Reading the interface of a minibinder against C-factor

The surface of C-factor covered by the starting design had three parts: an exposed strand edge, a largely hydrophobic helix face beside it, and a neighbouring patch of helix and loops. The 78-residue binder paired its second strand with that edge, laid its third helix along the face, and reached the patch with a loop.

Target sequence: MKRAEGTGKSAIVHISALLGSLEDVPSLFSHFPVISYRCSKAALNMLSRCQSVGYKQDGILSIAIHPGWVKTDMGGDQAPLTKEDSVGAMMKIIYSLSEEQSGTFVDWKGKTIPW

Starting binder: NNYEDYEKLSEEEIEEILEEKAESGESSVEFELEVKSKEELYNFISKLLSAILKLMKKLAKKKKSSFLAGPTIKFYIN

All structures were computed, and every statement about binding is a prediction from a modelled interface, not a measurement. Each trial was compared with the parent, the best design up to that point. Changes always name binder residues; the residues they touch are the target's.

Trial 1. The change p.Ala60Phe enlarged a third-helix residue that had no stable contact with the target. Predicted binding was essentially unchanged. The ring found no steady partner either, which probably explains its lack of effect.

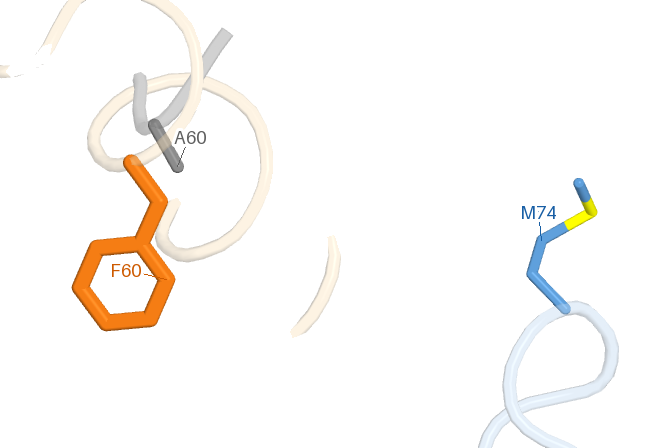
The change p.Ala60Phe near target Met74, with the old side chain gray, the new one orange and target residues blue. In every panel, a dashed line is a polar contact in that particular model; a bond that most other predictions lack is treated as absent in the text.

Trial 2. In the binder's pairing strand, p.Ile73Val shortened a residue whose backbone hydrogen-bonded to target Val13. Predicted affinity stayed about level. Valine only grazed Val13, although its branched shape, like isoleucine's, suits a strand.

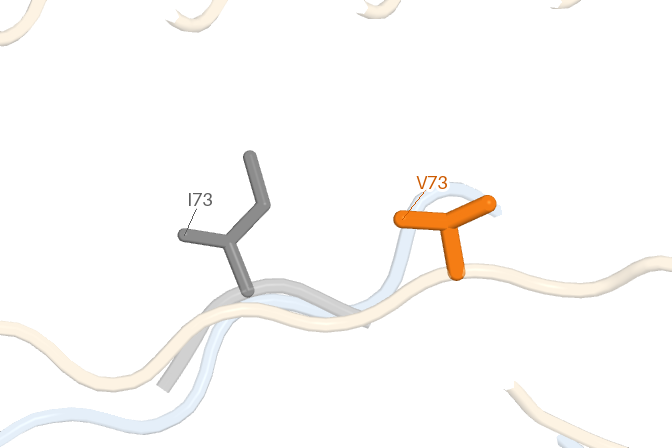
The change p.Ile73Val, with the old binder overlaid on the new pose and no target residue close enough to draw.

Trial 3. Before p.Lys38Arg + p.Tyr42Arg + p.Ala69Glu + p.Ile73Thr, helix residues Lys38 and Tyr42 lay against target Tyr95 and Val87/Met91, respectively. Loop residue Ala69 touched Ser40 and bonded to Lys41, while Ile73 paired with Val13. The variant was predicted to bind more weakly. Both arginines kept the old contacts, but Glu69 and Thr73 held none, making these polar replacements the likelier culprits.

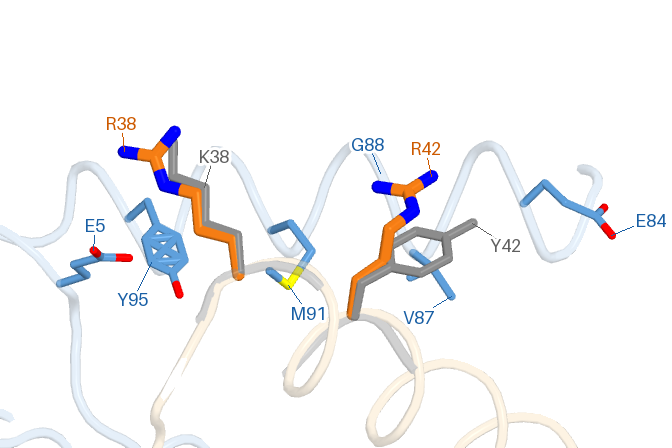
The changes p.Tyr42Arg + p.Lys38Arg, with target Val87, Met91 and Tyr95.

Trial 4. The change p.Ile45Leu reshaped a helix side chain resting on target Val87. Predicted binding hardly moved. Leucine reached Met91 as well, suggesting that this hydrophobic face accepted either isomer.

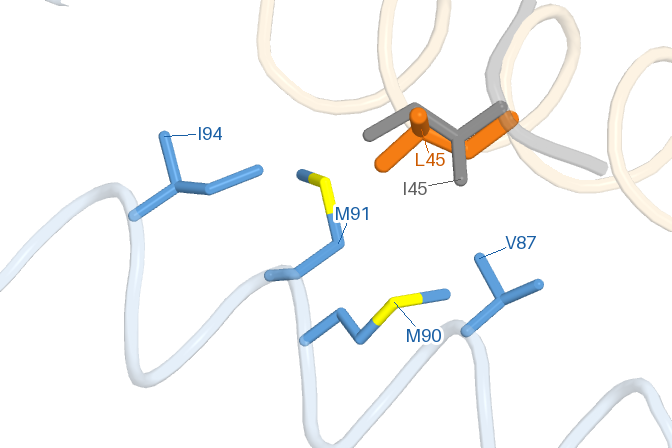
The change p.Ile45Leu, with target Val87, Met90, Met91 and Ile94.

Trial 5. With p.Tyr42Phe + p.Ser50Asn + p.Ser66Ala + p.Tyr76Phe, the residues replaced were helix Tyr42 (on target Val87 and Met91), helix Ser50 (bonded to Lys83), loop Ser66 (on Tyr37) and strand Tyr76 (on Lys2 and Ser10). Predicted affinity decreased. Phe42 and Asn50 kept their partners, and Phe76 touched Gly8 through Ser10. Ala66 lost Tyr37, perhaps loosening the loop, though no change was tested separately.

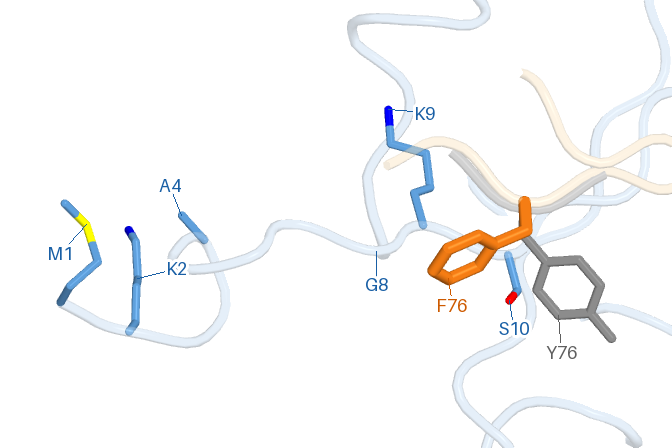
The change p.Tyr76Phe, with target Lys2, Gly8, Lys9 and Ser10.

Trial 6. Just before the binder's pairing strand, p.Pro71Asp replaced a proline that touched target Ile15 and bonded to its backbone. Predicted binding remained comparable. Aspartate kept those contacts and added a salt bridge to Lys41, whose value may have been offset by the cost of stripping water from the charges.

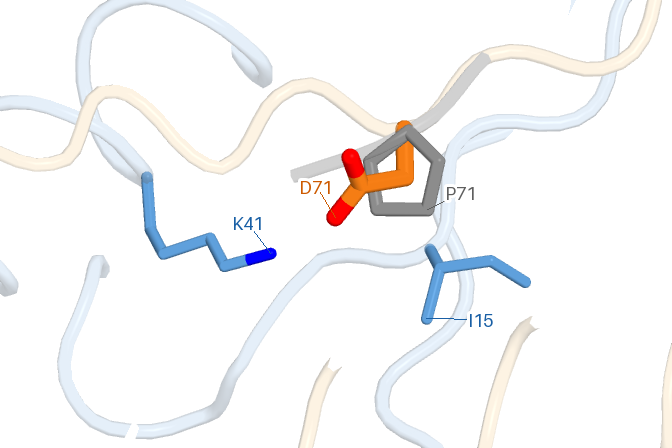
The change p.Pro71Asp, with target Ile15 and Lys41.

Trial 7. The changes p.Leu53Lys + p.Ala60Phe + p.Ile73Val + p.Tyr76Arg replaced helix Leu53 (on target Val70 and Thr72), the unengaged Ala60, and strand residues Ile73 (paired with Val13) and Tyr76 (on Lys2 and Ser10). This design was predicted to bind more tightly and became the parent. The pose shifted: Lys53 touched Thr72, Phe60 brushed Val34, Val73 paired with Ile15, and Arg76 met Ile12. Since Phe60 and Val73 had each been neutral alone, the gain probably involved the other changes or the combination.

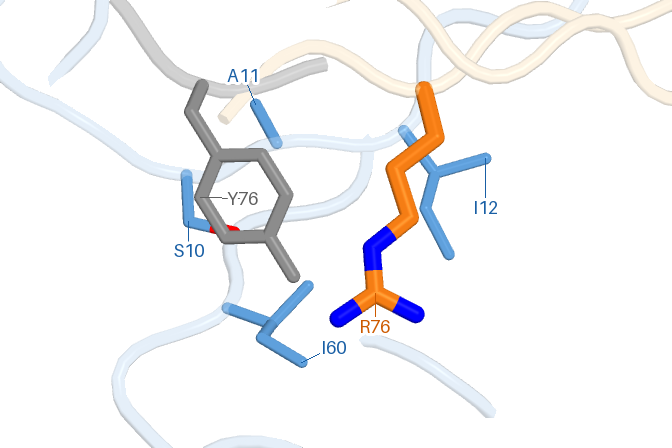
The change p.Tyr76Arg, with the old binder overlaid on the new pose, beside target Ser10, Ala11 and Ile12.

Trial 8. At the end of the binder's strand, p.Ile77Phe replaced a residue that touched target Thr7 and Ala11 and hydrogen-bonded to Ser10 and Ala11. Predicted binding was weaker. Phenylalanine lay against Lys9, Ala11 and Ile94 without those bonds, so its bulk may have disturbed the pairing.

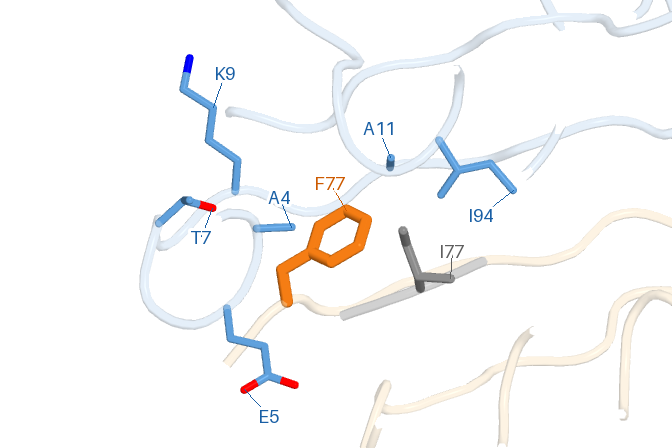
The change p.Ile77Phe, with the old binder overlaid on the new pose, beside target Lys9, Ala11 and Ile94.

Trial 9. Next came p.Ser66Pro + p.Thr72Ser + p.Phe75Leu. Loop Ser66 now lacked a steady partner; in the strand, Thr72 touched target Ser40 and Leu44, while Phe75 paired with Val13 and also touched Ile15 and Ile94. Predicted affinity increased, and all three changes were carried forward. In another shift of pose, Ser72 bonded to His14 and Leu75 paired with Ala11 while touching Ile94, restoring the starting strand alignment. Pro66 lay against Tyr37 and bonded to its backbone, and binder Ser65 gripped the adjoining backbone. Proline may have stiffened the loop, but its contribution was not isolated.

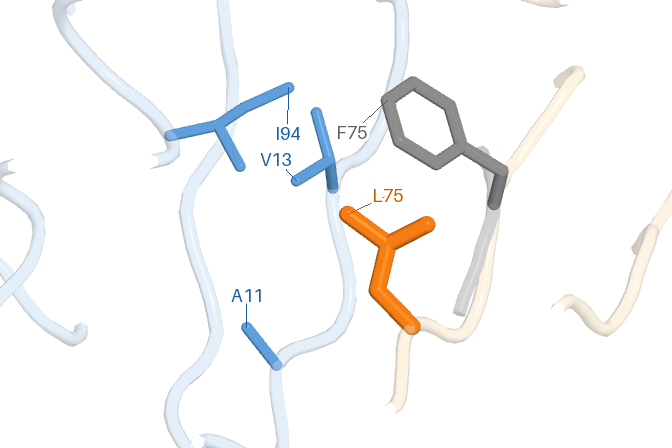
The change p.Phe75Leu, with the old binder overlaid on the new pose, beside target Ala11, Val13 and Ile94.

Trial 10. The set p.Ser65Trp + p.Lys74Glu + p.Leu75Ser altered loop Ser65, bonded to the target backbone from Val34 to Tyr37, and strand residues Lys74 (on Ile12) and Leu75 (on Ala11 and Ile94). Predicted binding was far weaker. Trp65 touched Val34 and Tyr37 but lost the hydrogen bonds, Glu74 stayed on Ile12, and Ser75 kept Ala11 but lost Ile94. Removing a polar anchor and hydrophobic packing together plausibly accounted for the drop.

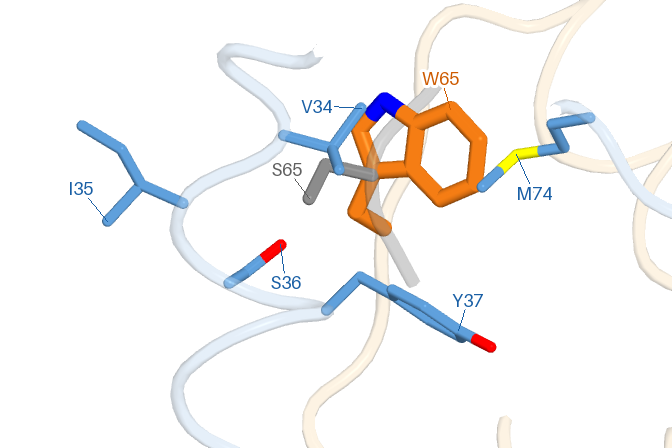
The change p.Ser65Trp, with target Val34, Ile35, Ser36 and Tyr37.

Trial 11. The change p.Ala69Met lengthened a loop residue that only skimmed target Ser40 and Leu44. Predicted binding was stronger, giving a new parent. Methionine settled against Ala43, Leu44 and Leu47. Its flexible, nonpolar chain apparently filled a patch that alanine could scarcely reach and that glutamate had not engaged in trial 3.

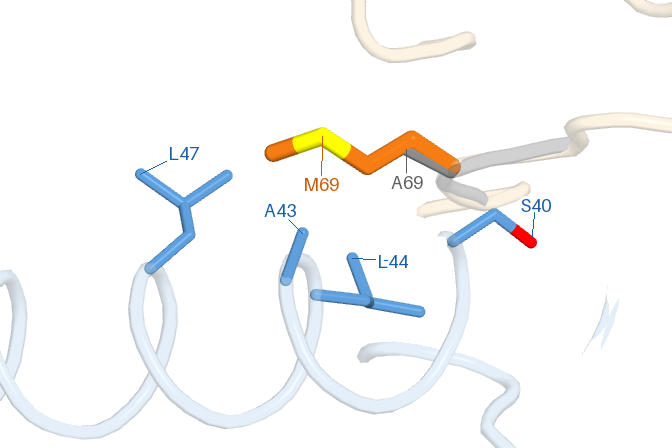
The change p.Ala69Met, with target Ser40, Ala43, Leu44 and Leu47.

Trial 12. In p.Ile52Thr + p.Lys53Leu + p.Pro71Phe + p.Val73Ile, the outgoing helix residues Ile52 and Lys53 touched target Ile15 and Trp69, respectively, while Pro71 and Val73 paired with Ile15 and Val13. Predicted affinity decreased sharply. Backbone pairing survived, but Thr52 lost its contact, Leu53 moved to Val70 and Thr72, and binder Leu49 and Leu41 lost some packing. Poorer seating of the helix seems likely, though the responsible change is unknown.

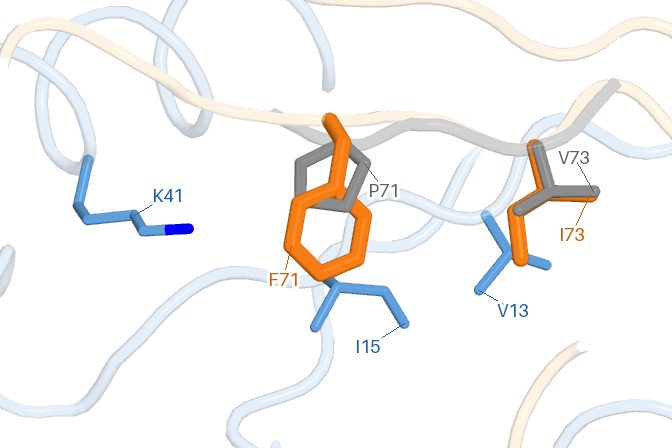
The changes p.Pro71Phe + p.Val73Ile, with target Val13, Ile15 and Lys41.

Trial 13. The changes p.Glu7Phe + p.Tyr42Glu + p.Leu68Phe involved an unengaged first-helix residue, the tyrosine on target Val87 and Met91, and a loop residue whose backbone bonded to Ser40. Predicted binding was much the same. Phe7 made no steady contact, Glu42 kept only Met91, and Phe68 added Tyr37. Gains and losses may have cancelled.

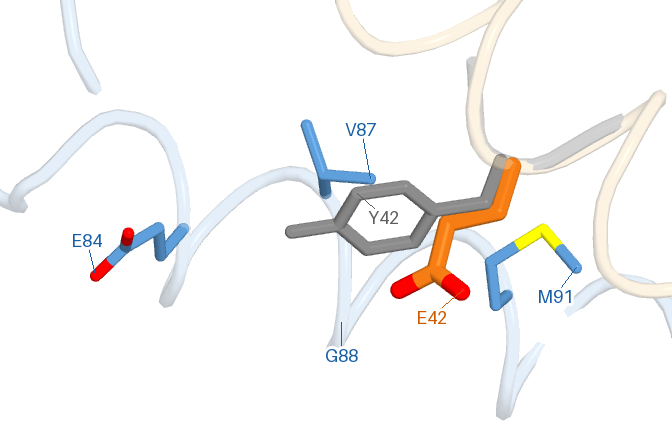
The change p.Tyr42Glu, with target Glu84, Val87, Gly88 and Met91.

Trial 14. The set p.Tyr42Glu + p.Ile45Met + p.Lys74Arg replaced the same tyrosine, helix Ile45 (on target Val87 and Met90) and strand Lys74 (on Ile12). Predicted affinity held steady. Glu42 again kept Met91, Met45 made only glancing contacts, and Arg74 stayed on Ile12. The contacts do not explain why looser packing cost so little.

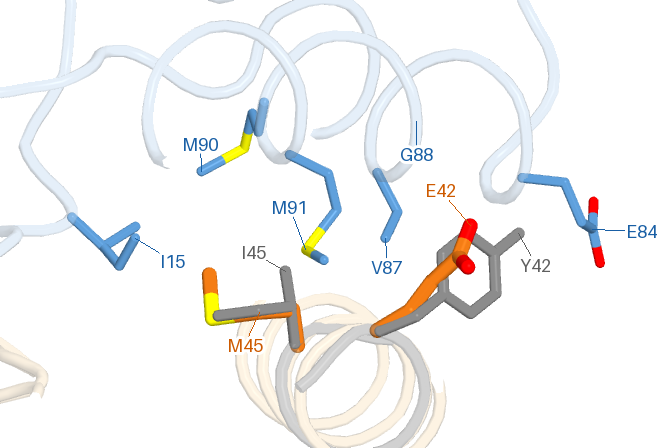
The changes p.Tyr42Glu + p.Ile45Met, with target Val87, Met90 and Met91.

Trial 15. On its own, p.Lys74Arg exchanged the strand residue resting on target Ile12. Predicted binding showed no clear difference. Arginine kept that contact, presumably because both side chains offer a long aliphatic stem.

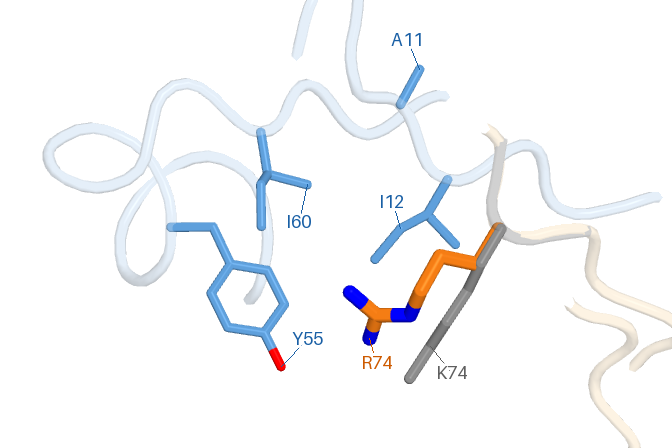
The change p.Lys74Arg, with target Ala11, Ile12, Tyr55 and Ile60.

Trial 16. Before p.Leu49Phe + p.Phe67Leu + p.Arg76Tyr + p.Asn78Tyr, helix Leu49 nestled among target Ile15, Pro67, Trp69 and Met90, and loop Phe67 covered Cys39 and Ser40. Arg76 and Asn78 only brushed the Gly8 to Ser10 stretch. The design was predicted to bind more weakly. Phe49 added Ser86 and Val87, Leu67 traded Cys39 for Ser36, Tyr76 touched Lys2, and Tyr78 lacked a steady partner. Crowding at position 49 is possible but unproven.

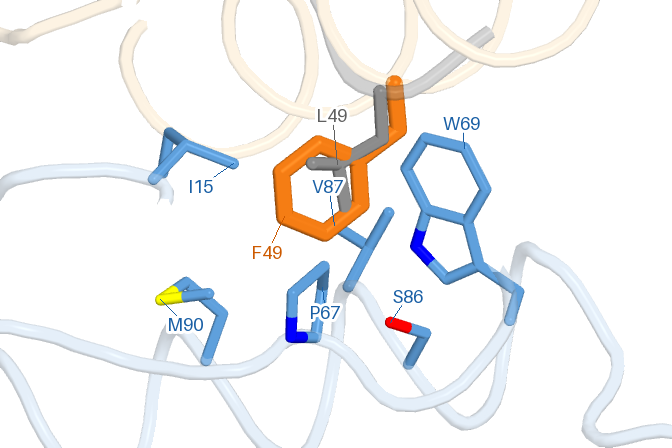
The change p.Leu49Phe, with target Ile15, Pro67, Trp69, Val87 and Met90.

The best design came from trial 11 and also carried the changes of trials 7 and 9. It was predicted to bind far more tightly than the starting design, with a confidently modelled interface.

Final binder: NNYEDYEKLSEEEIEEILEEKAESGESSVEFELEVKSKEELYNFISKLLSAIKKLMKKLFKKKKSPFLMGPSVKLRIN

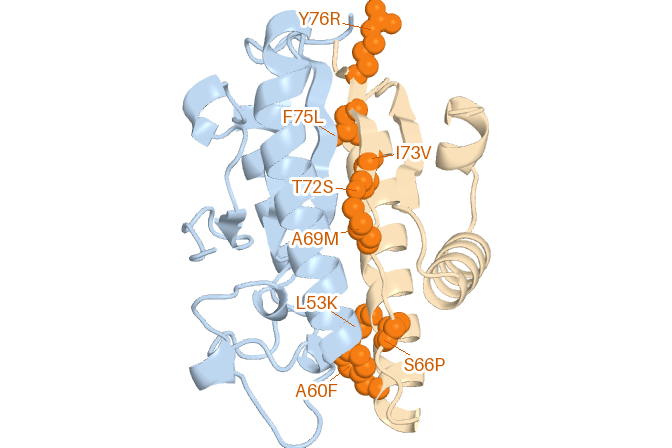
The final complex, with the target pale blue, the binder pale orange and side chains differing from the start as orange spheres.

Against this target, the predictions favored backbone pairing from binder positions 71 to 77 along target Ile15 to Lys9, with aliphatic residues at 75 and 77. They favored nonpolar helix residues at 41, 45, 49 and 52 over target Ile15, Trp69 and the Val87 to Tyr95 face, with Lys53 on Trp69 and Phe60 near Phe32, Val34 and Tyr37. In the binder's loop, they favored a small hydrogen-bonding Ser65, Pro66 against target Tyr37, and a long nonpolar residue at 69 reaching Ala43, Leu44 and Leu47, the only gain traced to a single change. Binder position 42 tolerated glutamate, and 74 took lysine or arginine.

The predictions argued against phenylalanine at binder position 77. Less certainly, because the changes came in groups, they disfavored bulk at 49, 65 and 71 and polar residues at 52, 69, 73 and 75.